The target is ATP synthase subunit delta from Mycoplasma phocimorsus.

Target sequence: MALKNSYLSYSYAIYELAVETKKVSQLNKEIHDFLEELDEKPEIIDYLAIDSEILHFDEKEKFIDEIFKDYDELFLNTIKVIVQNHLSKHIRYIFENVIVSLNKYEGIQEGIIFTTMPLDKETIKKFEEKLSKQEEKKVFLKNKIDKNIVSGFRIILADKIIEKNISHQLSTIKSQLLGGGDES

Starting minibinder: MKSLEEQIAEVRERIRRLREEAEEEAARMERGGPSLRRAAGSLRRLAEIVTGIAESPAPSEEIALGRAEFLEQRLRFLLRWERDEREAAER

All structures and binding outcomes here are computed predictions, not measurements.

## Trial 1: I53V+P59S+F70P+R74L

The binder's Ile53 rests on target Glu16, Leu17 and Glu20, its Pro59 on Tyr12, its Phe70 on Tyr10, Ala13, Ile14, Thr78 and Val81, and its Arg74 on Leu17 and Asn77. Does replacing all four strengthen binding?

No, predicted binding weakens sharply, and no reliable pose emerges. Proline probably disrupts helix 3, though the other mutations may contribute.

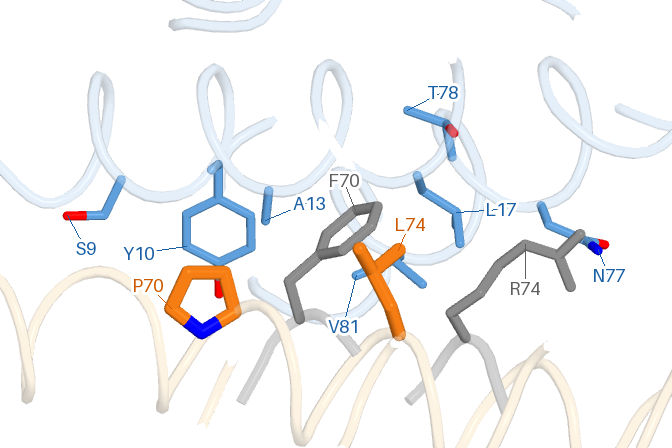
F70P+R74L near target Tyr10, Leu17 and Val81, with old side chains gray, new ones orange and target residues blue. The close-ups each come from a single predicted structure, whose polar contacts are dashed; the text goes by what most predictions agree on, which may be fewer bonds.

## Trial 2: G52A

The binder's Gly52, in helix 2, has no steady target contact. Does G52A compromise binding?

No, it is predicted to roughly match the starting design. Alanine makes no steady contact either, and glycine stays.

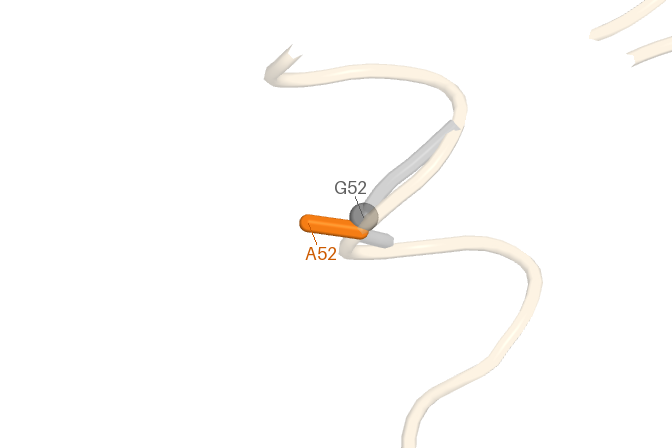
G52A, with no target residue close enough to draw.

## Trial 3: P59E

The binder's loop residue Pro59 leans against target Tyr12. What does P59E do to binding?

It impairs predicted binding. Glutamate only grazes Tyr12, and binder Glu62 loses contact with target Asn5. Proline's rigid, nonpolar ring probably suits the aromatic surface better.

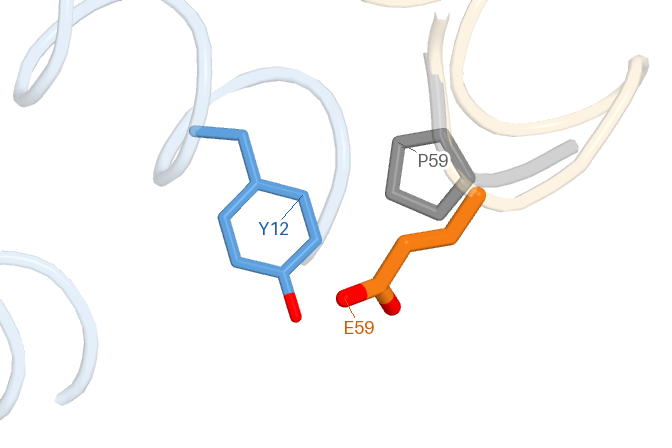
P59E beside target Tyr12.

## Trial 4: M29L

The binder's Met29 sits in helix 1, without steady target contact. Can M29L out-bind the starting design?

Yes, in the prediction it can, and it becomes the best design so far. Leu29 has no steady target contact either, so the contacts don't explain the gain.

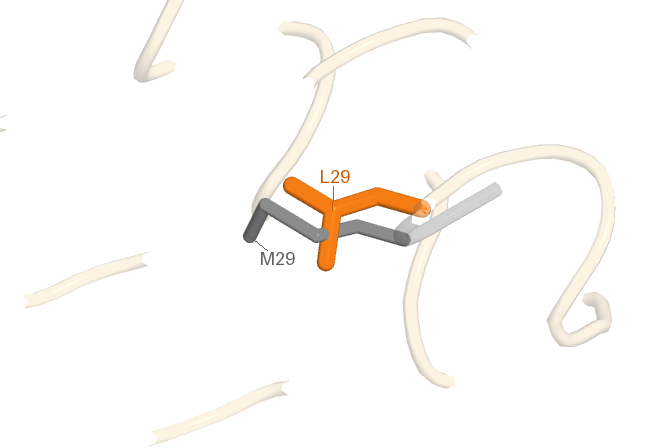
M29L, with no target residue close enough to draw.

## Trial 5: I53Y+P59S+F70Y+F77L

Alongside Ile53, Pro59 and Phe70, this trial changes the binder's Phe77, which lies against target Phe57, Lys80 and Val81. Does stronger binding result?

No, modelled binding is much weaker, with no dependable pose. Tyrosine's hydroxyl may fit poorly in Phe70's largely nonpolar pocket, but no mutation can be singled out.

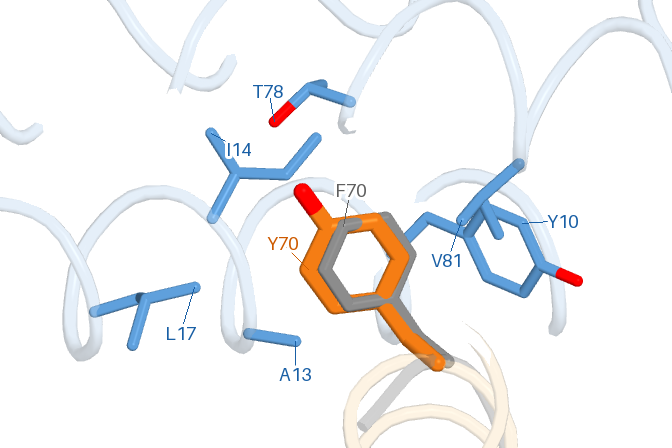
F70Y laid onto the earlier pose, near target Tyr10, Ile14 and Thr78.

## Trial 6: P57E+P59D+F70W+R74I

The binder's loop residue Pro57 has no steady target contact, while its Arg74 now also forms a salt bridge with target Glu73. Does changing both, plus Pro59 and Phe70, compromise binding?

Yes, predicted binding suffers badly. Trp70 keeps the same neighbours, but Asp59 only brushes target Tyr12, and Ile74 gives up target Leu17 and Glu73 while reaching Val81. Those losses, or tryptophan's bulk, could be responsible.

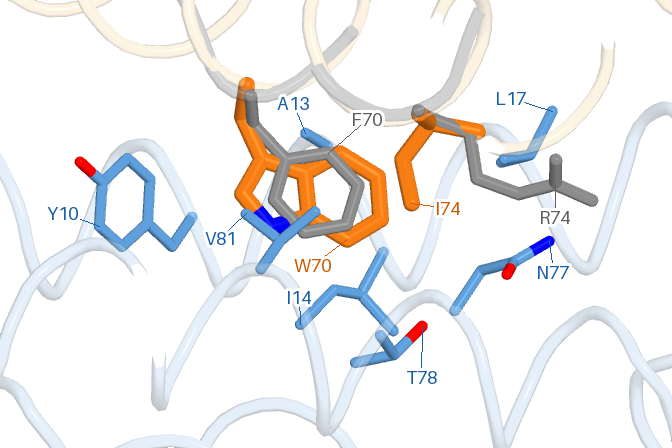
F70W+R74I near target Tyr10, Asn77 and Val81.

## Trial 7: I53H+R67H+R74Y+R80F

The binder's Arg67, Arg74 and Arg80 form salt bridges with target Glu16, Glu73 and Glu61, respectively. What happens when they change along with Ile53?

Predicted binding is greatly impaired. His67 hydrogen-bonds to target Glu16 and Tyr74 still meets target Leu17 and Asn77, but His53 loses Leu17 and Phe80 has no steady partner. Removing three salt bridges to acidic residues is a plausible cause.

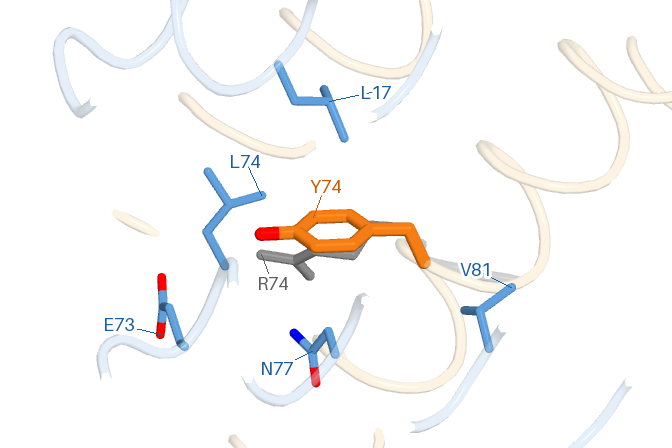
R74Y near target Leu17, Glu73 and Asn77.

## Trial 8: L46H+G66N+R67I+F70Q

The binder's Leu46 skims target Thr21, its Gly66 skims Ser9 and Tyr10, and its Arg67 and Phe70 share target Ala13. Can a variant replacing all four out-bind the best design so far?

No, it is predicted to fall far short, without a trustworthy pose. Ile67 cannot form a salt bridge, and polar Gln70 is probably a poor substitute for an aromatic ring.

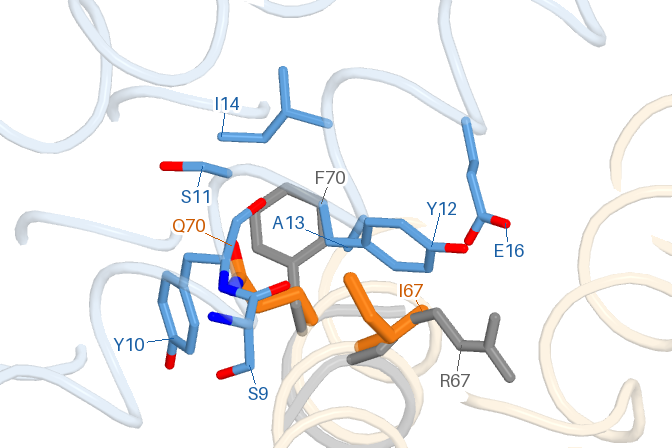
F70Q+R67I laid onto the earlier pose, near target Tyr12, Ala13 and Glu16.

## Trial 9: P59E with Leu29 in place

The binder's Pro59 still rests on target Tyr12. Does P59E strengthen binding in this background?

No, computed binding weakens greatly, and this time the binder cannot be placed reliably. The repeated loss suggests that proline's packing or loop shape matters, or that negative charge is unwelcome here.

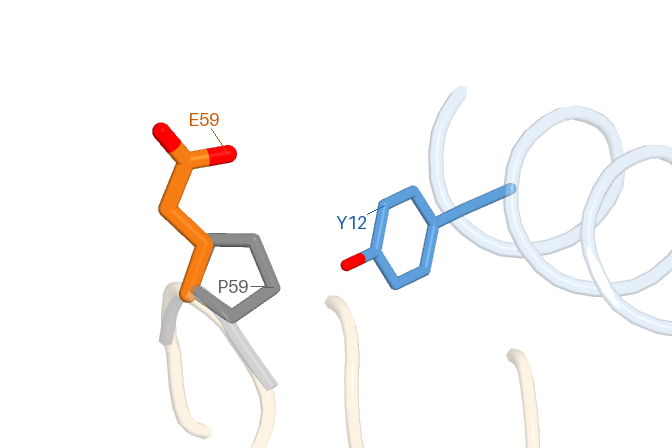
P59E laid onto the earlier pose, beside target Tyr12.

## Trial 10: L46N+I63S+R67K+R74Q

The binder's Leu46 grazes target Thr21, its Ile63 covers Ser9 and Tyr12, and its Arg67 and Arg74 pair with Glu16 and Glu73. Does replacing them compromise binding?

No, it is a large predicted improvement, and all four mutations are carried forward. Gln74 still lies against target Leu17 and Asn77, and hydrogen-bonds to target Asn77, Thr78 and the backbone of Leu74. Lys67 preserves the salt bridge, while Asn46 and Ser63 touch the target only lightly. Binder Leu78 and Trp81 now reach target Glu73, and Leu78 also meets target Leu74.

Glutamine is shorter than arginine and both donates and accepts hydrogen bonds, which may let helix 3 settle closer. This trial alone cannot divide the credit.

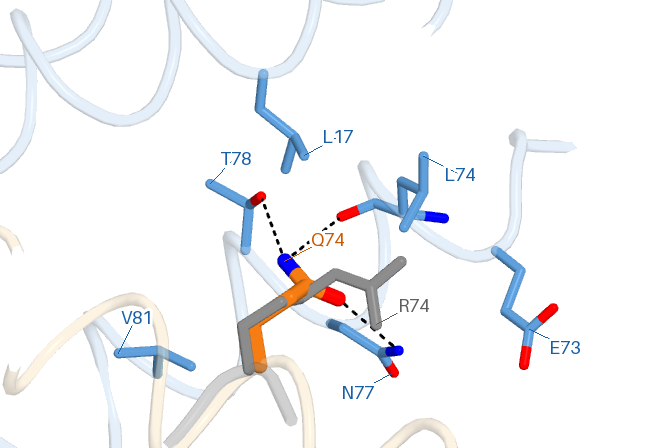
R74Q near target Leu17, Leu74, Asn77 and Thr78.

## Trial 11: F70L

The binder's Phe70 sits among target Tyr10, Ala13, Ile14, Thr78 and Val81. What does F70L do to binding?

It severely impairs predicted binding. Leucine loses target Ile14 and Thr78, suggesting that hydrophobicity is not enough and the pocket needs the ring's reach.

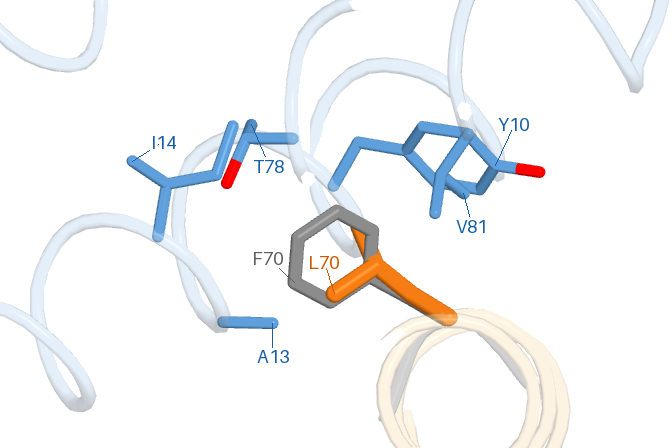
F70L among target Tyr10, Ala13, Ile14, Thr78 and Val81.

## Trial 12: I49L+F77L+L78F+E82A

The binder's Ile49 contacts target Glu20 and Thr21, its Phe77 covers the patch around Phe57, and its Leu78 and Glu82 lie by Glu73. Can this variant out-bind the best design so far?

No, it falls far short in the prediction, with no reliable pose. Reshaping three packing residues probably outweighs any relief of charge repulsion from E82A.

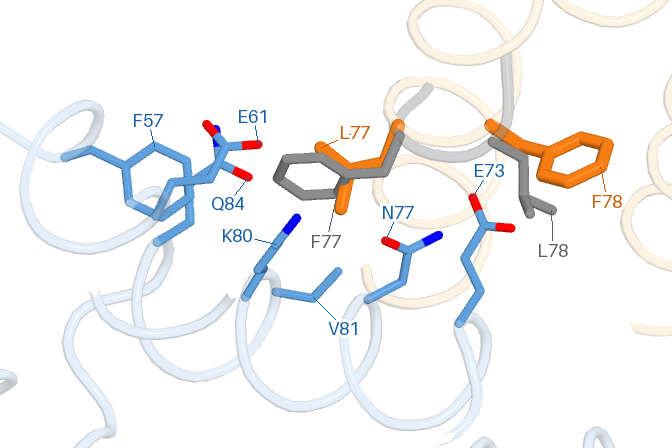
F77L+L78F near target Phe57, Glu73 and Lys80.

## Trial 13: Q74S

The binder's Gln74 hydrogen-bonds to target Leu74, Asn77 and Thr78. Does Q74S bring stronger binding?

No, predicted binding weakens. The hydrogen bonds vanish and binder Leu78 loses its target contacts, although binder Leu71 picks up target Leu17. Serine is polar but apparently too short.

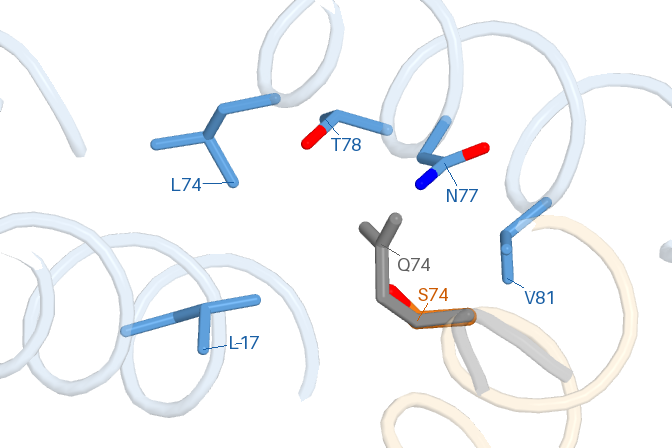
Q74S near target Leu17, Asn77 and Thr78.

## Trial 14: R38F+N46M+F70W+F77K

In the binder, Arg38 has no steady target contact, Asn46 brushes target Thr21 and Leu74, and Phe70 and Phe77 flank target Val81. Does replacing them compromise binding?

Yes, heavily, according to the prediction, and no convincing pose remains. Tryptophan may crowd the pocket, and Lys77 may repel target Lys80.

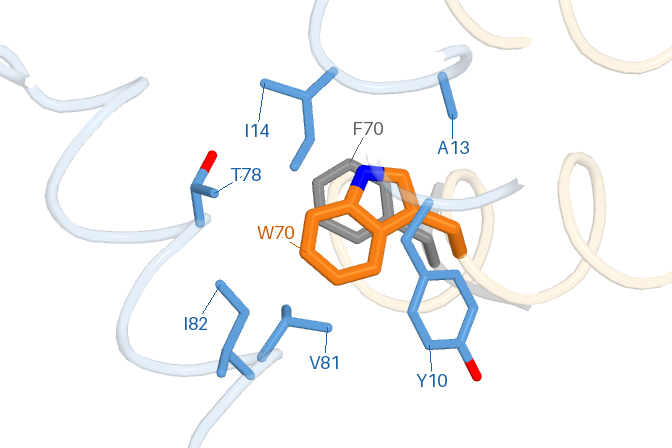
F70W near target Tyr10, Ile14 and Val81.

## Trial 15: Q73L+Q74E+F77L+R80V

Along binder helix 3, Gln73 hydrogen-bonds to target Asn85, Gln74 and Phe77 meet target Asn77, and Arg80 pairs with target Glu61. What does changing all four do?

It greatly impairs modelled binding and leaves the pose uncertain. Lost polar interactions are a likely factor, since none of the new side chains normally donates a hydrogen bond.

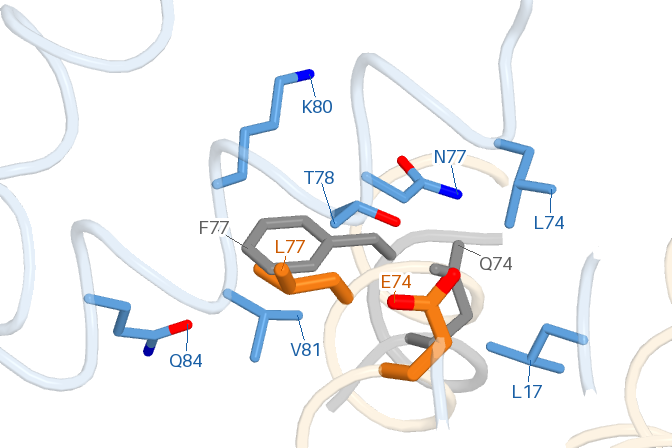
F77L+Q74E near target Asn77, Thr78 and Lys80.

## Trial 16: S56M

The binder's loop residue Ser56 just reaches target Glu16. Can S56M out-bind the best design so far?

No, the prediction is about a tie, so serine stays. Methionine only skims target Glu16 and Glu20, probably too lightly to matter.

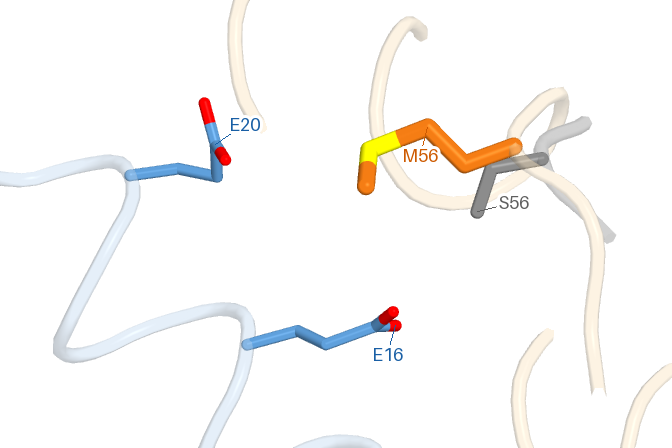
S56M beside target Glu16 and Glu20.

## Trial 17: Q73I

The binder's Gln73 rests on target Val81 and hydrogen-bonds to Asn85. Does Q73I strengthen binding?

No, predicted binding weakens. Isoleucine keeps the Val81 contact but cannot make the hydrogen bond, which likely explains the drop.

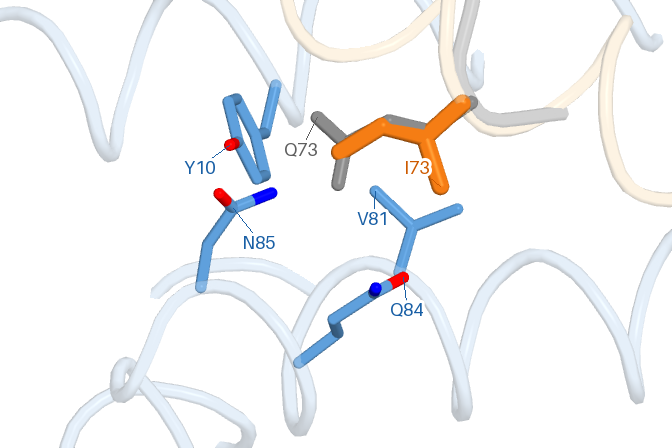
Q73I near target Val81 and Asn85.

## What this target wants

The best design overall comes from trial 10. It carries M29L+L46N+I63S+R67K+R74Q and is predicted to bind far better than the start.

Final sequence: MKSLEEQIAEVRERIRRLREEAEEEAARLERGGPSLRRAAGSLRRNAEIVTGIAESPAPSEESALGKAEFLEQQLRFLLRWERDEREAAER

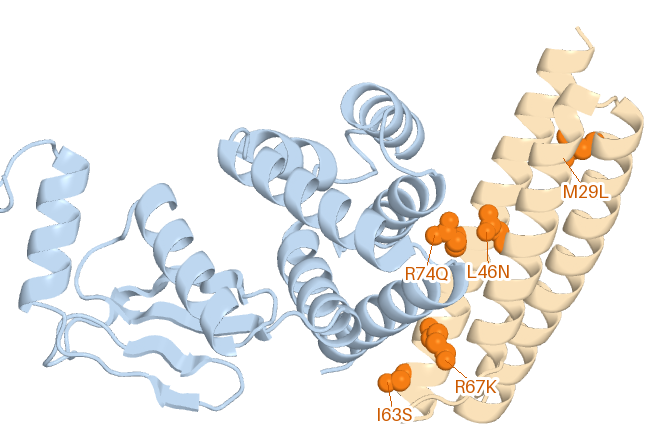
The final complex, with the target pale blue, the binder pale orange and side chains that differ from the start as orange spheres.

The predictions favor a binder whose helix 3 combines aromatic packing with well-placed hydrogen bonds. Single mutations support phenylalanine at 70 for the pocket, glutamine at 74 for target Leu74, Asn77 and Thr78, and glutamine at 73 for target Asn85. They also favor proline at 59 against target Tyr12 and, for unclear reasons, leucine at 29.

The binder's Ile49, Ile53, Phe77 and Leu78 add nonpolar packing, while its positively charged Lys67 and Arg80 pair with target Glu16 and Glu61. These positions changed only in groups, so their individual importance is less certain.

The predictions argue against leucine at binder position 70, glutamate at 59, serine at 74 and isoleucine at 73. Every variant that replaced Phe70 or Phe77 has much weaker predicted binding, so both rings are best left in place.